# Supplementary Note: Side-Chain Swaps in a Three-Strand-Facing Minibinder for an Entelegynae Ig-like Domain

The target is an Ig-like domain-containing protein from Entelegynae, a group of spiders; Ig-like domains are compact folds built from β-strands. The binder is a 90-residue helical minibinder. No protein described here has been made or tested: every structure and every binding effect is a computed prediction.

Target sequence: MPFSVRPVIEPFHLPPSVQMGQRLSITCTVVKGDPPISLRWLRDERDLPKDGDVRIHNLADYSSTLLFDPVKPEHRANYTCVASNEAGSERHSAAMVIHGMHTTTT

Starting design: DDELEDAKVIIENLLPSNQSPRTRVRLIEALLSQFSRKSSRAEYRELYDYVRRRLREMKREARDPESARFLARAQAILDRYLEEADREEQ

Co-folded model of the target and the binder:
């Protein structure tokens, strides 16, 4: 039987300084792993609500993008991409860090 | 309308991203392909023209061979989609 390869997520990160009001996306991309591959997002270890103000755009079967338009203070969270197939699962996280007073004066 | 603006934001974040050139090329192709299937002719041509302008700007600023290679590959994909759009106009 062919050997199954579990998903490998290409590392992604958020900018170290995210500004309120900015338009921002992050993309989780699986670069190895046998299909079918499922992708889902967690916000602080809970499922991301589909009808919230953070939009999800799936690009191909191997990629999922979160879109923040605009970035708001309540978006401060740890975002985790979970990629799974029959061989297992992998995770990669990025924390959104939003600047305070200086980002609001511009 | 929201789909077009969302696609522009996604492109703006993909083009300069730290992801590998191969990944960025594949994602640009996926975005352009999916958008053309779901959008009016005017909308997908607007997206394609937007991407063309951004690639031209980045090519003028590119300083390293890897960036230049990525931009050339992205341009080739875009050109293919523009040619198909022109044929479907018939």
């Amino acid at each position: 039987m062919p050997f199954s390869v579990r998903p490998v997520i290409e590392p992604f990160h958020l900018p170290p300084s995210v500004q309120m009001g900015q338009r921002l996306s992050i993309t989780c991309t699986v670069v190895k792993g046998d299909p079918p591959i499922s992708l889902r997002w967690l916000r602080d270890e809970r499922d991301l609500p589909k009808d919230g103000d953070v939009r999800i755009h799936n690009l191909a079967d191997y990629s999922s993008t979160l879109l923040f338009d605009p970035v708001k203070p309540e978006h401060r969270a740890n975002y985790t991409c979970v990629a799974s197939n029959e061989a297992g699962s992998e995770r990669h996280s990025a924390a959104m860090v939003i600047h305070g007073m200086h980002t609001t004066t511009t | 309308d929201d789909e077009l603006e969302d696609a522009k934001v996604i492109i703006e974040n993909l083009l300069p991203s730290n992801q590998s050139p191969r990944t960025r090329v594949r994602l640009i192709e996926a975005l352009l392909s999916q958008f053309s299937r779901k959008s009016s002719r005017a909308e997908y041509r607007e997206l394609y023209d937007y991407v063309r302008r951004r690639l031209r700007e980045m090519k003028r600023e590119a300083r390293d061979p890897e960036s230049a290679r990525f931009l050339a590959r992205a341009q080739a994909i875009l050109d293919r989609y523009l040619e198909e759009a022109d044929r479907e106009e018939q």

The starting design lays its first two helices, and the loop between them, across the target. On helix 1, the binder's E5 and D6 form salt bridges with the target's R23 and R55, while V9 and I10 pack among R23, H57, T65 and L67. N13 packs on the target's L24 and S25. The connecting loop meets the target's H13, E10 and T29. On helix 2, the binder's L27, A30, L31 and Q34 gather around the target's L59. Each trial below changes the incumbent, the best design so far, which at first is this one.

## Helix 1 over R23, S25, H57 and L67

Trial 1 joins two swaps on the binder's helix 1, V9P + L14Y. V9 packs on the target's R23 and L67; L14 has no steady contact with the target. V9P + L14Y probably impairs binding, and badly, so the incumbent stays. The model finds no placement of this variant it can trust, so no new contacts can be read. Proline disrupts helices, which is a likely reason, though the tyrosine may share the blame.

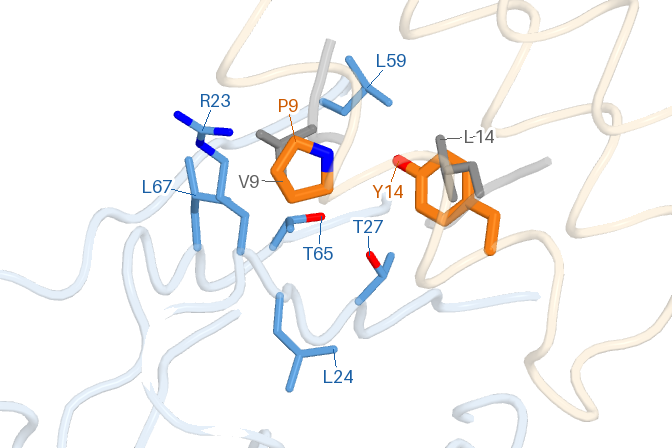
V9P + L14Y beside the target's R23, L24, T27, L59, T65 and L67, with the old side chains in gray, the new ones in orange and the target's residues in blue. In every panel, a dashed line is a polar contact in that particular model; a bond that most other predictions lack is treated as absent in the text.

Trial 2 pairs E3D + N13T, also on helix 1. E3 only grazes the target's H57, and N13 packs on the target's L24 and S25. Next to the incumbent, the E3D + N13T variant is predicted to bind the target about equally well, and it is not carried forward. D3 has no steady contact. T13 gives up L24 but packs on S25 and hydrogen-bonds to both its side chain and its backbone. Threonine is small and polar, which probably lets it stand in for asparagine beside a serine.

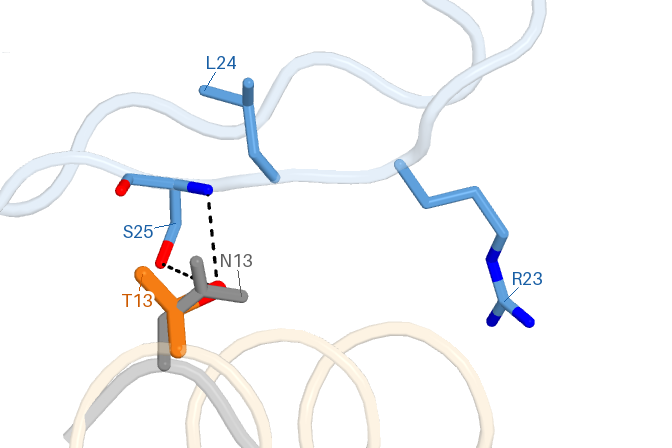
N13T beside the target's R23, L24 and S25.

Trial 3 tests E3Q + D6E. E3 again only brushes the target's H57, whereas D6 does much more: a salt bridge with the target's R55, a hydrogen bond to H57, and packing on H57 and L67, all with the like-charged D69 close by. In the E3Q + D6E variant, recognition of the target is predicted to be far poorer than in the incumbent, which stays. E6 keeps the salt bridge, the hydrogen bond and the packing on L67, but no longer packs on H57. Glutamate is longer than aspartate, so the same charge may fit less snugly here; the part played by E3Q is unknown.

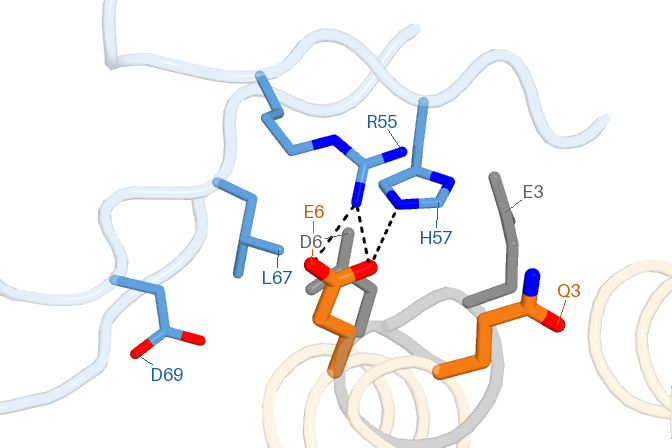
E3Q + D6E beside the target's R55, H57, L67 and D69.

Trial 4 returns to two earlier positions with V9T + N13A. V9 packs on the target's R23 and L67, and N13 on L24 and S25. V9T + N13A probably impairs binding by a wide margin, and the incumbent stays. T9 keeps both of V9's contacts and adds a hydrogen bond to R23, while A13 merely skims S25. Alanine is probably too small and too nonpolar to replace asparagine here, where threonine held on to S25, but V9T may also contribute.

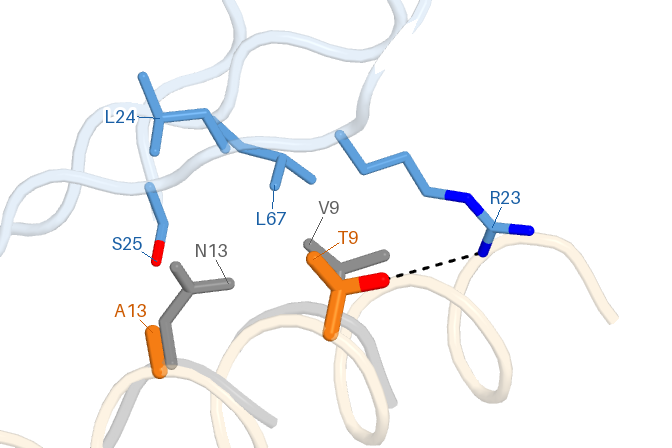
V9T + N13A beside the target's R23, L24, S25 and L67.

## The start of helix 1 and the L59 side of helix 2

Trial 5 combines D2R, near the start of the binder's helix 1, with R26L on helix 2. D2 has no steady contact, and R26 just reaches the target's Y62. Next to the incumbent, the D2R + R26L variant is predicted to bind the target better, and it becomes the new incumbent. R2 packs on the target's R55 even though the two carry like charges, and L26 still only grazes Y62. Arginine's length probably helps it reach R55, but the contacts do not show which swap brings the gain.

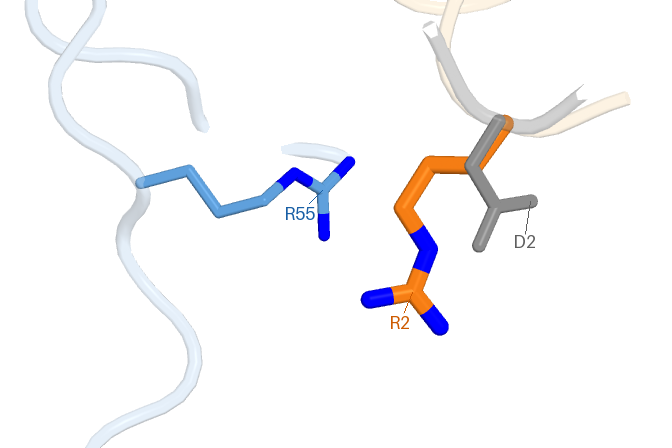
D2R beside the target's R55.

Trial 6 joins D6A on helix 1 to L27W on helix 2. D6 holds the target's R55 and H57 as before, and L27 packs on the target's T27 and L59. In the D6A + L27W variant, recognition of the target is predicted to be much poorer than in the incumbent, which stays. The modelled complex is too uncertain to yield contacts. Alanine cannot form D6's salt bridge, and tryptophan is far bulkier than leucine; either change could be responsible.

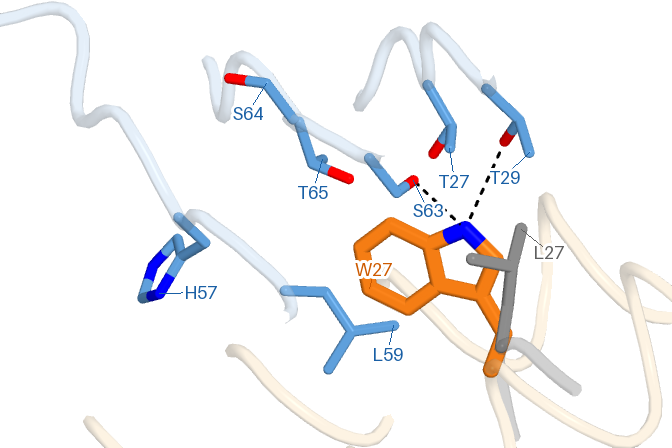
L27W beside the target's T27, T29, H57, L59, S63, S64 and T65.

## The connecting loop and its neighbors

Trial 7 swaps I10K on helix 1 and N18Y in the loop that follows. I10 packs on the target's H57 and T65, and N18 on the target's H13. I10K + N18Y probably impairs binding severely, and the incumbent is kept. Again the model commits to no reliable arrangement. Lysine puts a charge where a greasy side chain had packed, a plausible cause, but the effect of N18Y cannot be separated from it.

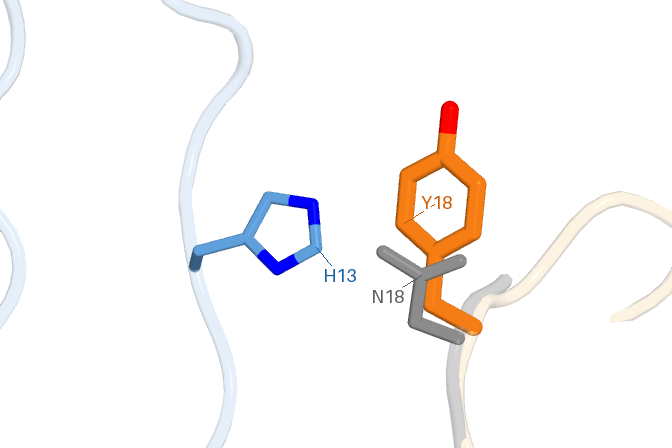
N18Y beside the target's H13, with the variant laid onto the earlier design's pose.

Trial 8 takes E5Q on helix 1 with L26M on helix 2. E5 forms a salt bridge with the target's R23, and its backbone hydrogen-bonds to the same residue; L26 grazes Y62. Next to the incumbent, the E5Q + L26M variant is predicted to bind the target about equally well, so the incumbent remains. Q5 only touches R23 lightly, and M26 makes no steady contact. Uncharged glutamine cannot keep the salt bridge, which suggests that this charge pair adds little overall, unless L26M offsets its loss.

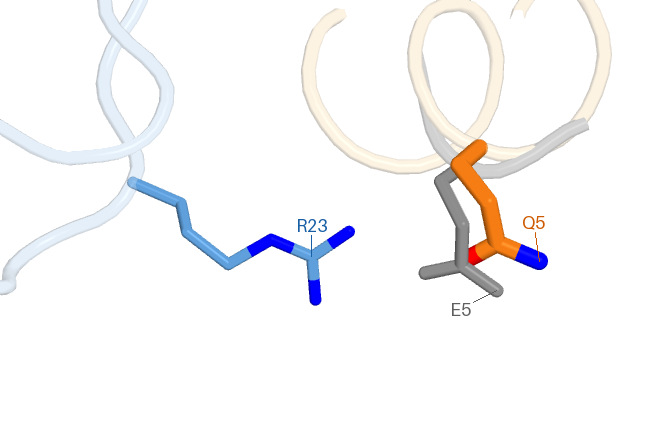
E5Q beside the target's R23.

Trial 9 brings D6A back, now with A30P on helix 2. D6 has its usual contacts with the target's R55, H57 and L67, and A30 packs on the target's L59. In the D6A + A30P variant, recognition of the target is predicted to be far poorer than in the incumbent, which is retained. No dependable pose emerges. The lost acid and a proline within a helix are both likely to hurt, and this pairing cannot tell them apart.

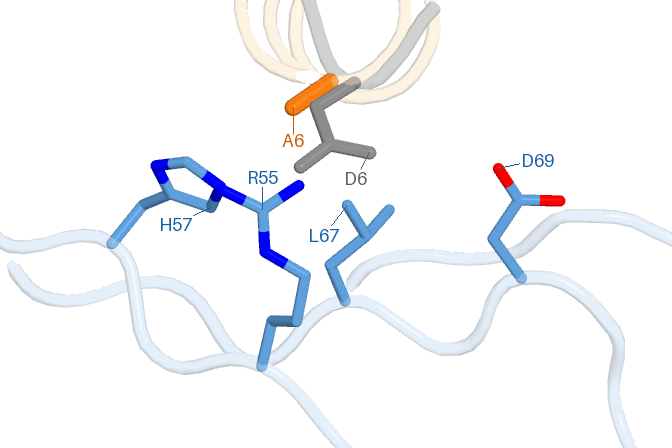
D6A beside the target's R55, H57, L67 and D69.

Trial 10 places L14E near the end of helix 1 and Q19F in the loop. L14 lightly touches the target's T27 and L59, and Q19 packs on the target's E10. L14E + Q19F probably impairs binding heavily, and the incumbent stands. The new residues do make contacts: E14 hydrogen-bonds to S25 and T27 and packs on T27, while F19 packs on E10, F12 and T27. Meanwhile, the binder's L27 and L31 lose their packing on L59, and Q34 loses its hydrogen bond to the backbone of N58. A charge in place of leucine probably sits poorly beside L59, though F19 may also disturb the fit.

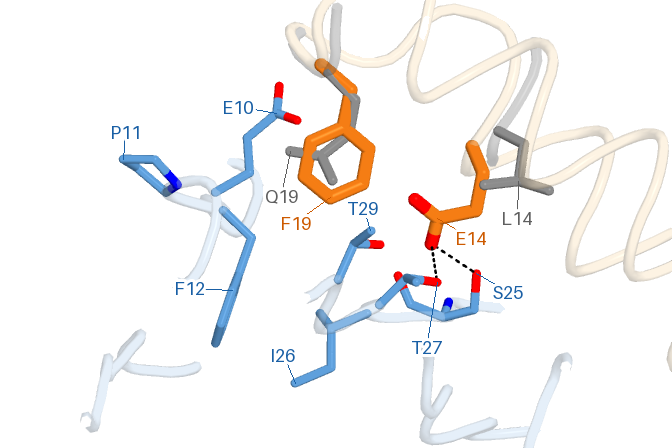
L14E + Q19F beside the target's E10, P11, F12, S25, I26, T27 and T29.

Trial 11 introduces two tryptophans, E5W on helix 1 and S20W in the loop. E5 has its salt bridge and backbone hydrogen bond to the target's R23, and S20's backbone hydrogen-bonds to the target's E10. Next to the incumbent, the E5W + S20W variant is predicted to bind the target much worse, and it is set aside. W5 packs on R23, L67 and D69, and W20 on V31 and K32, but the whole binder shifts. The binder's N13 gains contacts with T27 and its R24 a salt bridge with E10, while D6 loses its hydrogen bond and packing on H57. Two such bulky side chains probably force the shift.

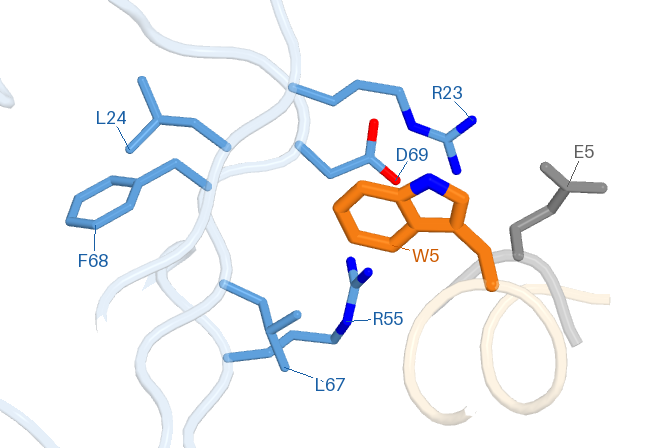
E5W beside the target's R23, L24, R55, L67, F68 and D69.

## Helix 2 over T27, T29 and L59, and V9 again

Trial 12 makes two alanines, E12A on helix 1 and L27A on helix 2. E12 has no steady contact, and L27 packs on the target's T27 and L59. In the E12A + L27A variant, recognition of the target is predicted to be improved over the incumbent, and this design takes its place. A12 still touches nothing, and A27 only grazes T27, T29, L59 and S63. Around it, the binder's L14 now packs on T27, T23 on V31 and L26 on T29. The smaller side chain may let its neighbors settle closer, but E12A could also matter.

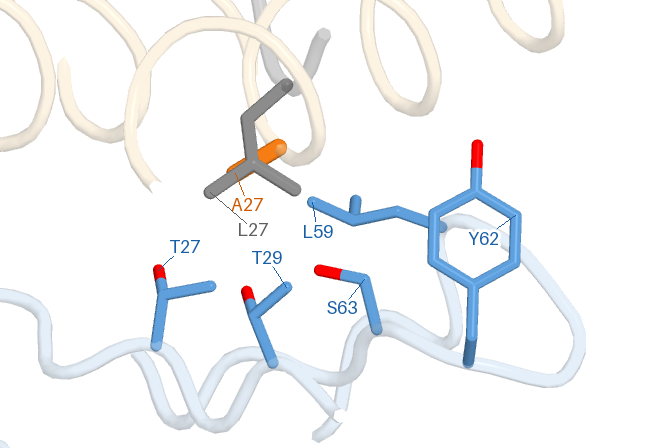
L27A beside the target's T27, T29, L59, Y62 and S63.

Trial 13 puts V9F on helix 1 together with R73E on helix 4. V9 packs on the target's R23 and L67; R73 touches nothing on the target. V9F + R73E probably impairs binding, and the incumbent stays. F9 keeps V9's contacts and adds L24, and N13 gains a hydrogen bond to S25, but L14 loses its packing on T27. E73 remains out of contact, and the contacts alone do not explain the loss.

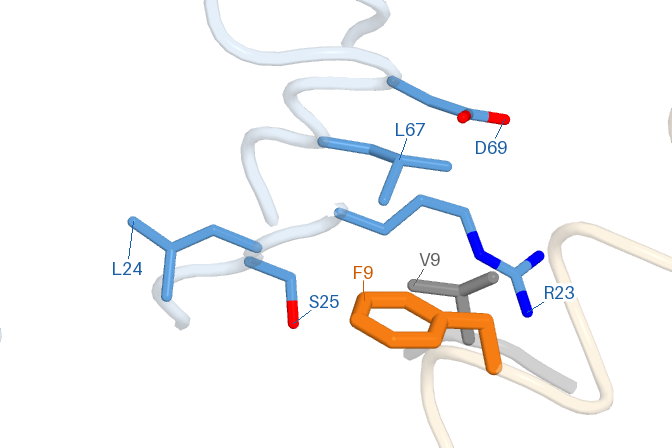
V9F beside the target's R23, L24, S25, L67 and D69, in the variant that also carries R73E.

Trial 14 repeats V9F with a different partner, D1S, at the binder's first residue. V9 has the same contacts as before, and D1 has none. Next to the incumbent, the D1S + V9F variant is predicted to bind the target about equally well, so nothing is carried forward. F9 packs on R23, L24, S25 and L67, while N13 trades its packing on L24 and S25 for a hydrogen bond to S25. The larger aromatic ring probably gains about as much packing as it displaces.

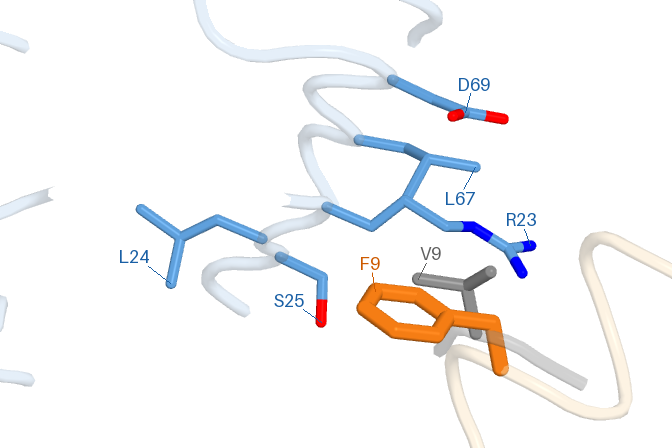
V9F beside the target's R23, L24, S25, L67 and D69, in the variant that also carries D1S.

Trial 15 moves to helix 3 with R41L + D49E. Neither R41 nor D49 has steady contact with the target. In the R41L + D49E variant, recognition of the target is predicted to be far poorer than in the incumbent, which is kept. The new residues also stay clear of the target. Elsewhere, the binder's Q19 gains contacts with F12 and the backbone of T27, while T23 loses V31. These small changes do not account for so large a drop.

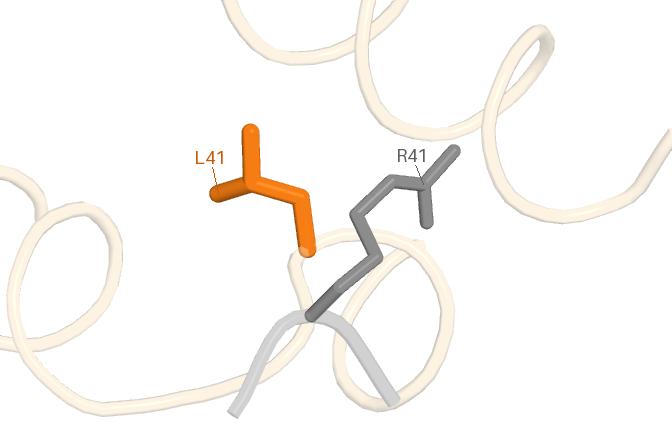
R41L on the binder's helix 3, with no target residue close enough to be drawn.

Trial 16 sets V9F beside L31A on helix 2. V9 packs on the target's R23 and L67, and L31 on the target's L59. V9F + L31A probably makes little or no difference to binding, and the incumbent stays. F9 again packs on R23, L24, S25 and L67, and A31 still packs on L59. Alanine is smaller but still nonpolar, which probably suffices beside L59.

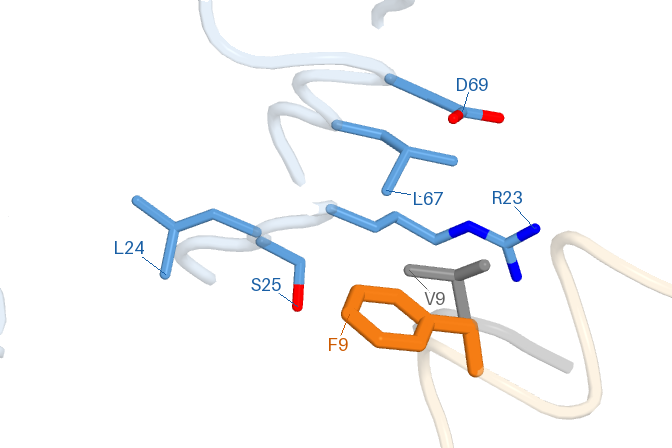
V9F beside the target's R23, L24, S25, L67 and D69, in the variant that also carries L31A.

## The final complex

The best design overall is the one from trial 12, carrying D2R + E12A + R26L + L27A. It is predicted to bind far better than the starting design.

Final design: DRELEDAKVIIANLLPSNQSPRTRVLAIEALLSQFSRKSSRAEYRELYDYVRRRLREMKREARDPESARFLARAQAILDRYLEEADREEQ

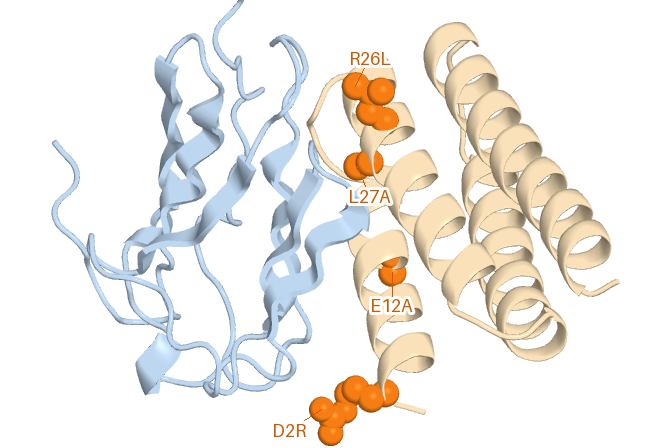
The whole final complex, with the target in pale blue, the binder in pale orange, and the side chains that differ from the start, at positions 2, 12, 26 and 27, as orange spheres.

## What this target wants from a binder

The predictions favor an aspartate at binder position 6, facing the target's R55 and H57. Every variant that changes it, to alanine or even to glutamate, is predicted to be much worse, although each carries a second swap. The acid at position 5 looks less important: glutamine is tolerated alongside L26M, despite losing the salt bridge with R23.

Position 9 favors a nonpolar side chain against the target's R23 and L67. Valine serves well, and phenylalanine roughly matches it in two of three pairings. Position 10 appears to want a greasy residue near H57 and T65, and position 13 a small polar one that can hold S25. Leucine is the safer choice at position 14; its tyrosine and glutamate variants both fare badly, but always in company.

On helix 2, small or modest nonpolar side chains suit the area around the target's L59. Alanine at position 27 belongs to the best design, and alanine at position 31 is tolerated. An arginine at position 2 and a leucine at position 26 arrive together in an improved design, so their separate value is open.

The predictions advise against proline within the contacting helices and against bulky aromatics at position 27 or paired at positions 5 and 20. They also caution that added contacts do not ensure better binding, and that positions far from the target, such as 41 and 49, are not automatically free to change.